The target is the phage tail collar domain-containing protein from Alphaproteobacteria.

Target sequence: MCLNPQTARAQVEPFIAQIATFGFNFCPNGWAPLNGQLIPINQNQALFALLGTYYGGNGTTNFALPTAKPIFSATGFPLTQCIALFGVFPSRN

Starting binder, a 67-residue minibinder: SDDDEYNKRDYRQTKEAIDYLKERLKAMGGKEDDDDDDDDSDEVKKTKKYIKTLKKVLKELEEKLAS

The structures and binding outcomes described here are all computed from modelled complexes of target and binder; none has been measured.

The first mutant, p.Tyr6Glu + p.Tyr20Pro + p.Leu54Lys, underperforms the starting design by a wide margin in silico, so the starting design is kept. In that design, the binder's Tyr20, on the first helix, lies against the target's Ala49, Leu50 and Phe89, while Leu54, on the second helix, covers the target's Gln45 and Phe48. Tyr6, near the start of the first helix, has no steady partner on the target. With all three changes made, the model no longer settles on a trustworthy docked arrangement, so the new side chains cannot be assigned contacts. Proline tends to break helices, and lysine puts a charge where a nonpolar side chain had been; either could plausibly do harm, but the changes came together and none can be singled out.

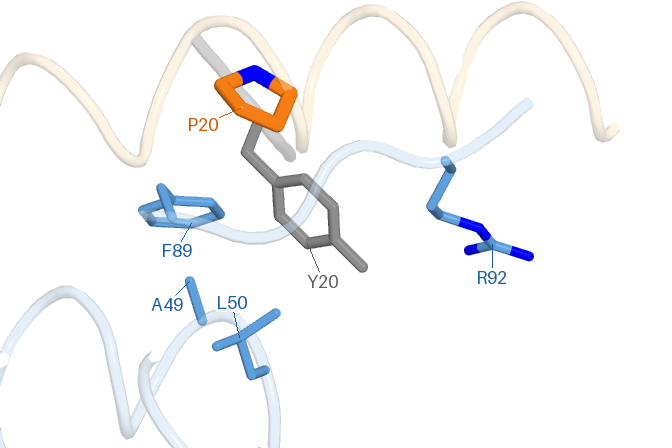
Close-up of p.Tyr20Pro laid onto the earlier design's pose, with the old side chain in gray, the new one in orange and the target's Ala49, Leu50, Phe89 and Arg92 in blue. In every panel, a dashed line is a polar contact in that particular model; a bond that most other predictions lack is treated as absent in the text.

The p.Asp10Gln mutant is superior to the starting design by the score and becomes the best design so far. Position 10 is on the binder's first helix. The original aspartate comes only marginally close to the target's Asn42 and Gln45. The new glutamine forms a hydrogen bond to Gln45. A likely reason for the gain is that a neutral amide suits this polar, uncharged patch of the target better than a negatively charged carboxylate does.

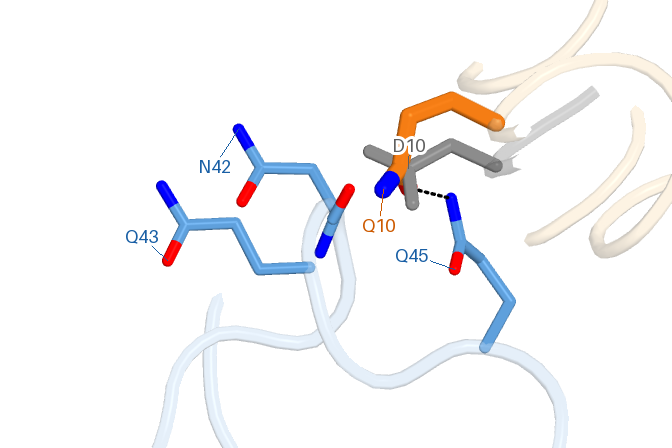
Close-up of p.Asp10Gln beside the target's Asn42, Gln43 and Gln45.

With the p.Tyr20Glu change, the mutant is inferior to the best design so far by the score, and the change is dropped. Tyr20 had been packed against the target's Ala49, Leu50 and Phe89; Glu20 keeps only the contact with Phe89. Elsewhere, the binder's Val57 picks up a contact with the target's Gln45, while the binder's Ala17 loses its own contact with that same residue. The probable cost is the loss of a broad aromatic ring from a largely nonpolar surface, with a charged side chain left in its place.

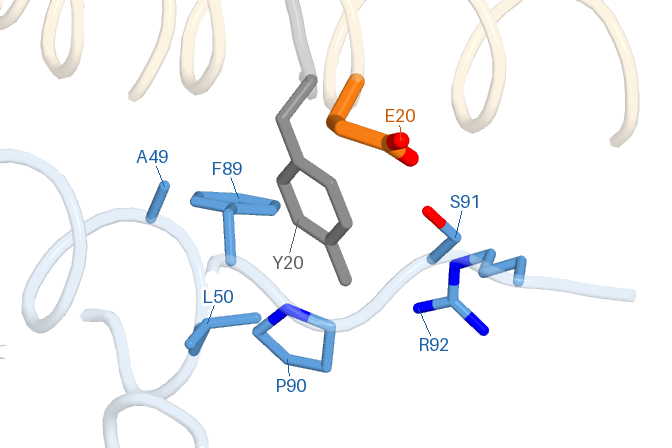
Close-up of p.Tyr20Glu beside the target's Ala49, Leu50, Phe89, Pro90, Ser91 and Arg92.

The p.Tyr6Arg mutant performs on a par with the best design so far in silico, which therefore stays unchanged. The binder's Tyr6 makes only a fleeting approach to the target's Gln43, and Arg6 has no lasting contact with the target at all. Swapping an aromatic ring for a positive charge is a drastic chemical change, but at a position with so little to lose, it is unsurprising that the prediction hardly moves.

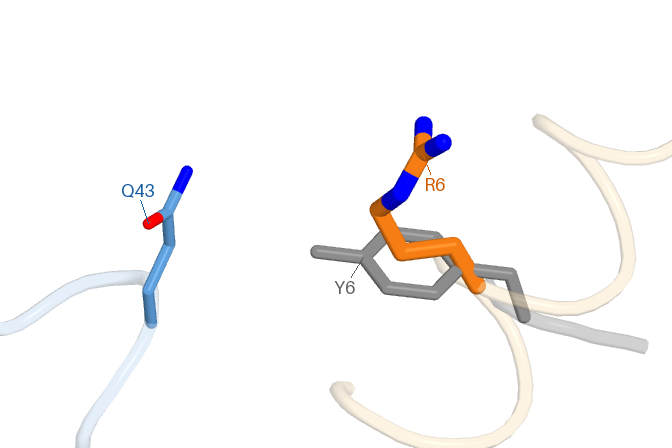
Close-up of p.Tyr6Arg beside the target's Gln43.

The p.Tyr50Lys mutant outperforms the best design so far in silico and takes its place. On the binder's second helix, Tyr50 had rested against the target's Phe48 and Gly52 and formed hydrogen bonds to Thr53, both to its side chain and to its backbone. Lys50 gives up the Thr53 bonds. It keeps the contacts with Phe48 and Gly52, adds one with Ala49, and forms a hydrogen bond to the backbone of Ala49. In the same model, the backbone of the binder's Gln10 also bonds to the target's Gln45. Lysine may do well here because it combines a long nonpolar stem, able to lie along Phe48 and Ala49, with a polar end that can satisfy the exposed backbone.

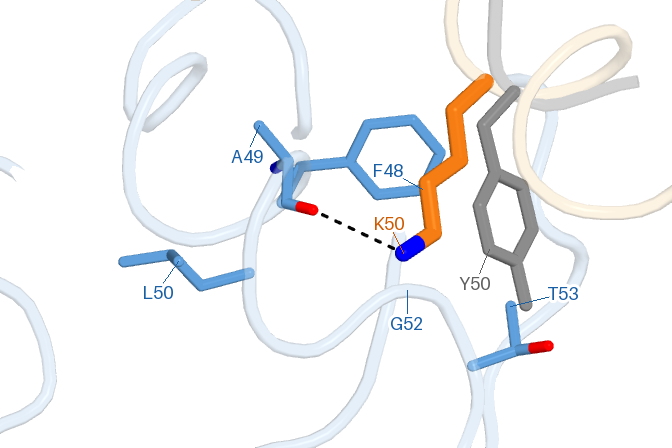
Close-up of p.Tyr50Lys beside the target's Phe48, Ala49, Leu50, Gly52 and Thr53.

The p.Val57Tyr mutant is inferior to the best design so far by the score, and valine is retained. Val57, on the second helix, touches the target's Asn42. Tyr57 keeps that contact, extends to Gln45 and adds a hydrogen bond to the backbone of Asn42. Judged by contacts alone, this ought to be an improvement, so the contacts do not explain the result. The much larger side chain may carry a cost that such a list does not show.

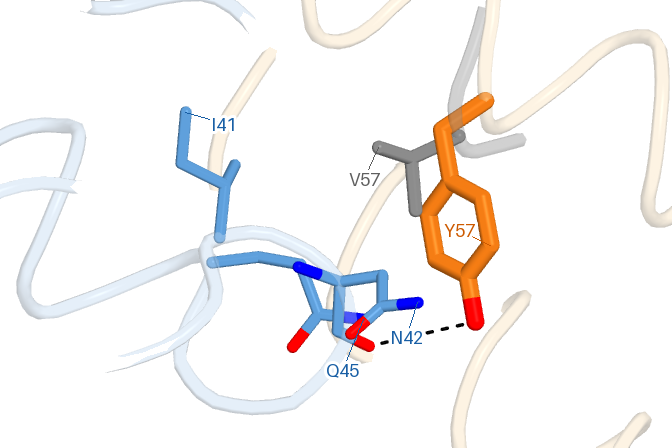
Close-up of p.Val57Tyr beside the target's Ile41, Asn42 and Gln45.

Three changes are combined in the p.Ala17Ile + p.Glu43Met + p.Leu54Ala mutant, which underperforms the best design so far by a large margin in silico and is set aside. Beforehand, the binder's Ala17 sits against the target's Gln45, Glu43 forms a hydrogen bond to the target's Tyr54, and Leu54 covers Gln45 and Phe48. Afterwards, no dependable pose remains. The changes add bulk at 17, remove a charged hydrogen-bonding group at 43 and cut back a nonpolar side chain at 54. Any of these might contribute, and the mutant cannot say which does.

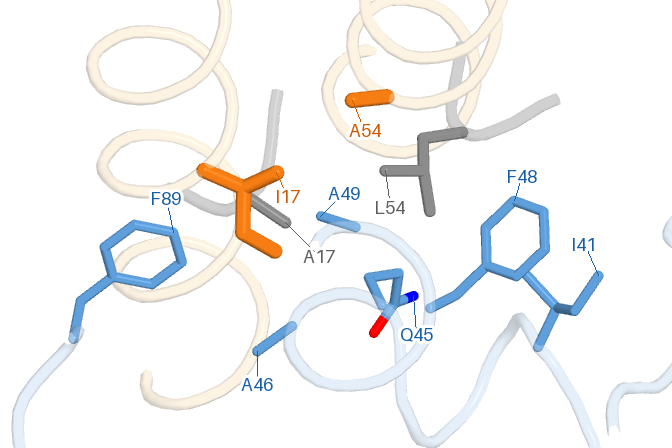
Close-up of p.Ala17Ile and p.Leu54Ala beside the target's Ile41, Gln45, Ala46, Phe48, Ala49 and Phe89.

The p.Gln13Ile + p.Glu16Met + p.Val57Ile mutant is superior to the best design so far by the score, and all three changes are carried forward. On the first helix, Gln13 had only grazed the target's Gln45 and Phe86, whereas Ile13 settles against Gln45. Glu16 had scarcely met Phe89, and Met16 now lies against it. On the second helix, Ile57 keeps Val57's contact with Asn42 and adds one with Ile41. The binder's Gln10 shifts as well: its side chain now bonds to the backbone of Asn42, while its own backbone gives up the bond to Gln45. All three new side chains are nonpolar and make firmer contact than their predecessors, which probably helps, though their separate shares are unknown.

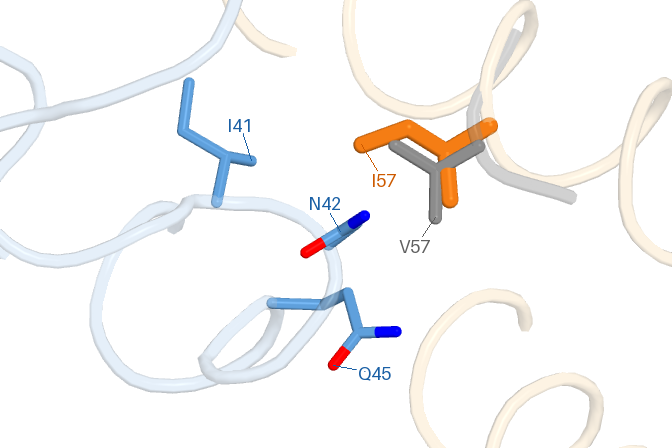
Close-up of p.Val57Ile beside the target's Ile41, Asn42 and Gln45.

The p.Thr14Val mutant falls far short of the best design so far in silico, so threonine stays. Thr14, on the binder's first helix, both touches the target's Gln45 and forms a hydrogen bond to it. Valine has nearly the same size and shape, and it keeps the touch but cannot make the bond. Because so little else differs, the lost hydrogen bond is the likeliest reason for the drop: Gln45 is a polar side chain that appears to need a polar partner here.

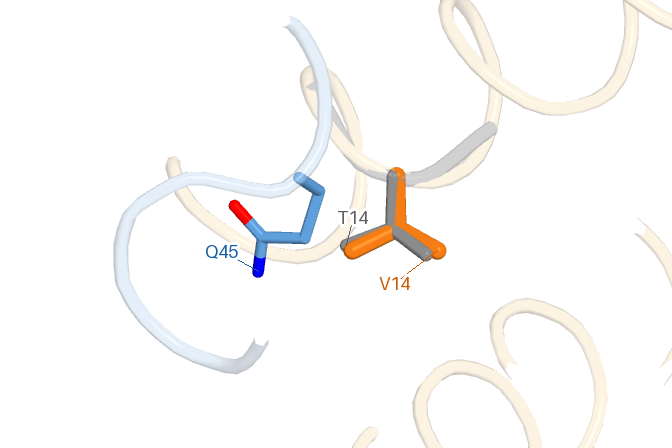
Close-up of p.Thr14Val beside the target's Gln45.

The p.Lys26Ala mutant matches the best design so far by the score, and the change is not adopted. Lys26 is near the end of the first helix and has no steady contact with the target; nor does Ala26. Removing a long, positively charged side chain therefore takes nothing from the modelled interface, which fits the flat result.

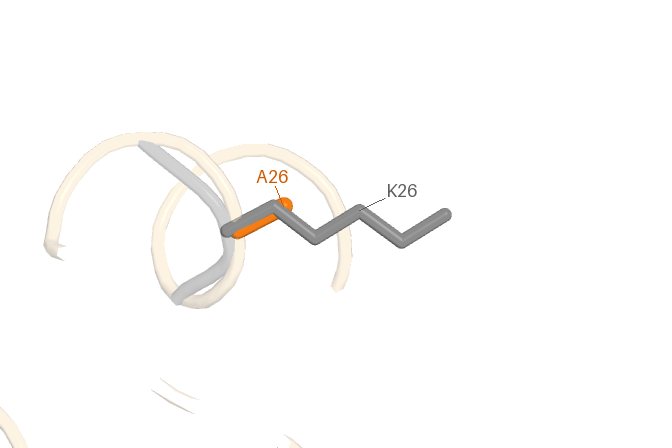
Close-up of p.Lys26Ala, with no target residue close enough to be drawn.

The p.Tyr20Trp + p.Lys50Glu + p.Ile57Thr mutant underperforms the best design so far by a wide margin in silico, and none of its changes is kept. In the best design so far, the binder's Tyr20 lies against the target's Leu50 and Phe89 and bonds to the backbone of Pro90. Lys50 holds Phe48, Ala49 and Gly52, with its bond to the backbone of Ala49, and Ile57 covers Ile41 and Asn42. The mutant yields no reliable pose. Reversing the charge at 50 is an obvious suspect, but the larger aromatic at 20 and the more polar side chain at 57 changed at the same time, so the blame cannot be divided.

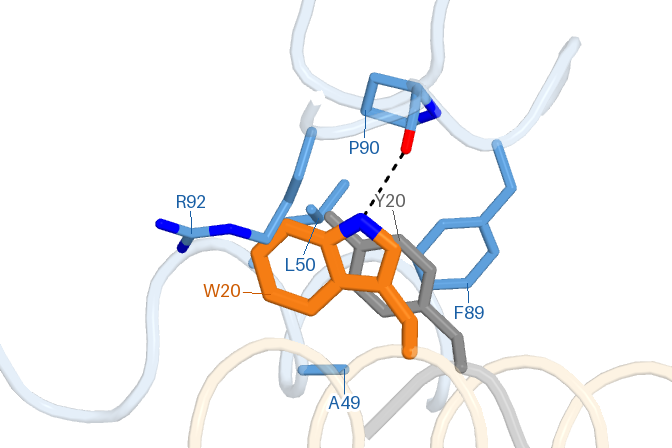
Close-up of p.Tyr20Trp beside the target's Ala49, Leu50, Phe89, Pro90 and Arg92.

The p.Asp33Thr mutant is level with the best design so far by the score, which is left as it was. Residue 33 belongs to the loop joining the binder's two helices. Neither the charged aspartate nor the neutral threonine has a lasting contact with the target, so the modelled interface offers no reason to expect a difference.

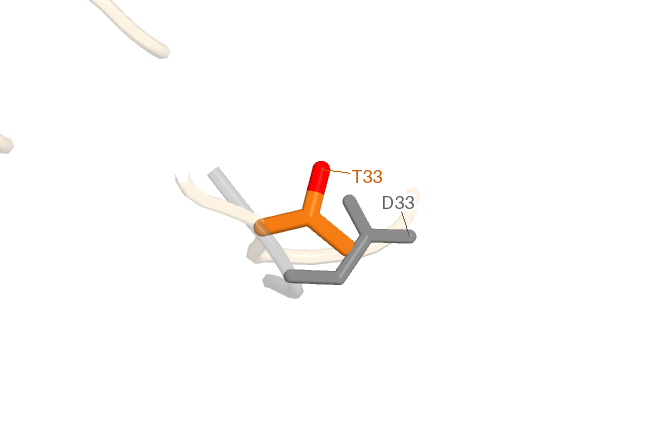
Close-up of p.Asp33Thr, with no target residue close enough to be drawn.

The p.Leu21Glu mutant is inferior to the best design so far by a large margin in silico, and leucine is retained. Leu21, on the first helix, rests against the target's Ala49. With glutamate there, the model finds no convincing pose. The likely reason is that a negative charge is poorly suited to a spot where the binder presents a nonpolar side chain to the small, nonpolar Ala49.

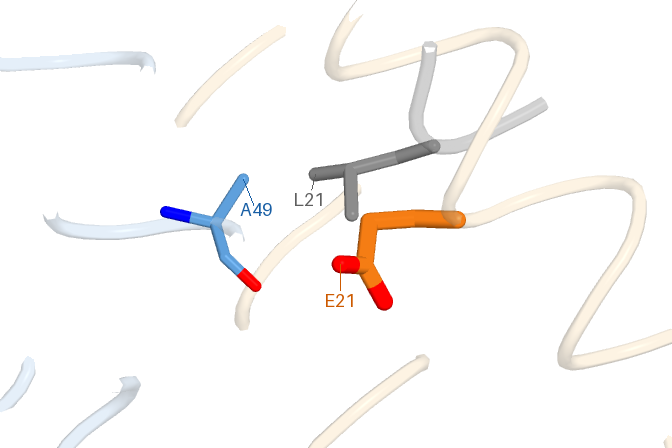
Close-up of p.Leu21Glu beside the target's Ala49.

The p.Thr53Val mutant neither gains on the best design so far nor loses to it by the score, and the design keeps its threonine. Thr53, on the second helix, touches the target's Ile41, Phe48 and Thr60 and forms a hydrogen bond to the backbone of Gly59. Val53 preserves all three touching contacts and loses only the bond. The same swap was very costly at position 14, so the value of a threonine's hydrogen bond seems to depend on its location; here, the retained packing may be enough.

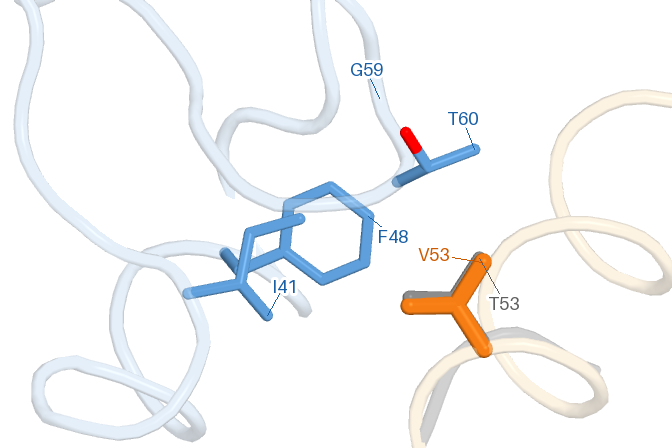
Close-up of p.Thr53Val beside the target's Ile41, Phe48, Gly59 and Thr60.

The p.Arg9Leu + p.Thr53Asn + p.Leu54Phe mutant is far inferior to the best design so far in silico, and it is discarded. The binder's Arg9 had only a slight contact with the target's Phe86, Thr53 had its contacts with Ile41, Phe48, Thr60 and Gly59, and Leu54 covered Gln45 and Phe48. No pose can be trusted once all three are replaced. Phenylalanine is bulkier than leucine and asparagine more polar than threonine, but the mutant does not reveal which change matters.

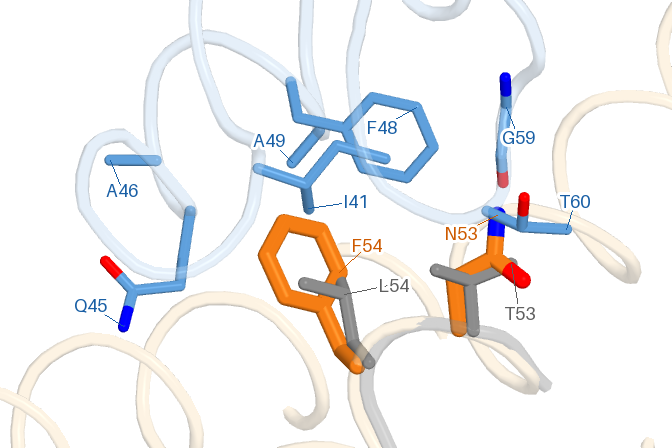
Close-up of p.Thr53Asn and p.Leu54Phe laid onto the earlier design's pose, beside the target's Ile41, Gln45, Ala46, Phe48, Ala49, Gly59 and Thr60.

The p.Lys31Val mutant scores about the same as the best design so far, which stands. Lys31 is in the loop between the helices, with no steady contact on the target, and Val31 has none either. Exchanging a charge for a nonpolar side chain seems to matter little this far from the interface.

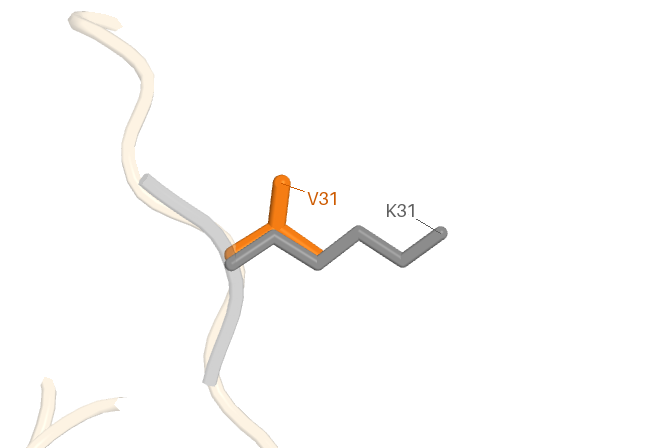
Close-up of p.Lys31Val, with no target residue close enough to be drawn.

The p.Leu21Phe mutant underperforms the best design so far by a large margin in silico, and the change is rejected. Leu21 rests against the target's Ala49; with phenylalanine, no dependable pose emerges. This side chain is still nonpolar, so loss of nonpolar character cannot be the cause. Its larger, rigid ring may simply be too big for the space beside Ala49.

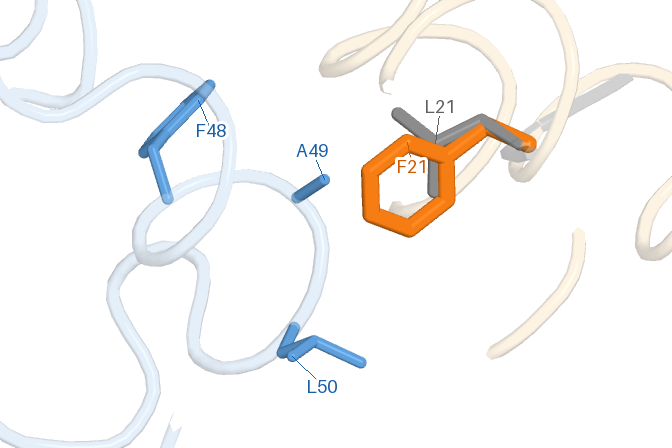
Close-up of p.Leu21Phe laid onto the earlier design's pose, beside the target's Phe48, Ala49 and Leu50.

The best design overall is therefore the starting binder with p.Asp10Gln + p.Gln13Ile + p.Glu16Met + p.Tyr50Lys + p.Val57Ile, and it far outperforms the start in silico.

Final binder: SDDDEYNKRQYRITKMAIDYLKERLKAMGGKEDDDDDDDDSDEVKKTKKKIKTLKKILKELEEKLAS

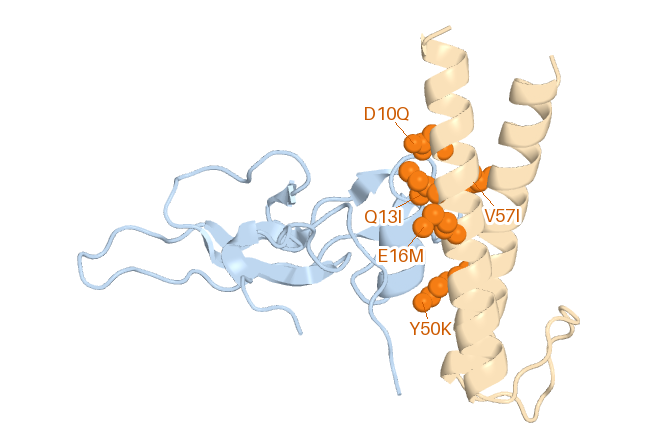
The whole final complex, with the target in pale blue, the binder in pale orange and the side chains that differ from the start as orange spheres.

For this target, the predictions favor two binder helices that pair nonpolar contacts with a few well-placed polar ones. On the first helix, Leu21 is the least forgiving position tested: beside the target's Ala49, both a charge and a larger ring are predicted to be very costly. Thr14 should keep its hydrogen bond to Gln45, and Gln10, neutral and polar, suits Asn42 and Gln45 better than aspartate does. Tyr20 serves the surface around Leu50 and Phe89; glutamate is worse there, while proline and tryptophan were seen only in combinations that failed.

On the second helix, Lys50 is favored over tyrosine beside Phe48 and Ala49. Position 53 needs a compact side chain that touches Ile41, Phe48 and Thr60, and either threonine or valine serves. At 57, tyrosine is too much despite its extra contacts, whereas isoleucine belongs to a successful trio with Ile13 and Met16, whose individual merits remain unseparated. Leu54 covers Gln45 and Phe48, and it is prudent to keep it: lysine, alanine and phenylalanine all appeared in failed mutants, though never alone.

What the predictions advise against is charge or excess bulk at the nonpolar center, and the loss of the polar partner for Gln45. Positions 26, 31 and 33, away from the target, and position 6, at its margin, tolerated the single changes tried and offer little to gain at the interface.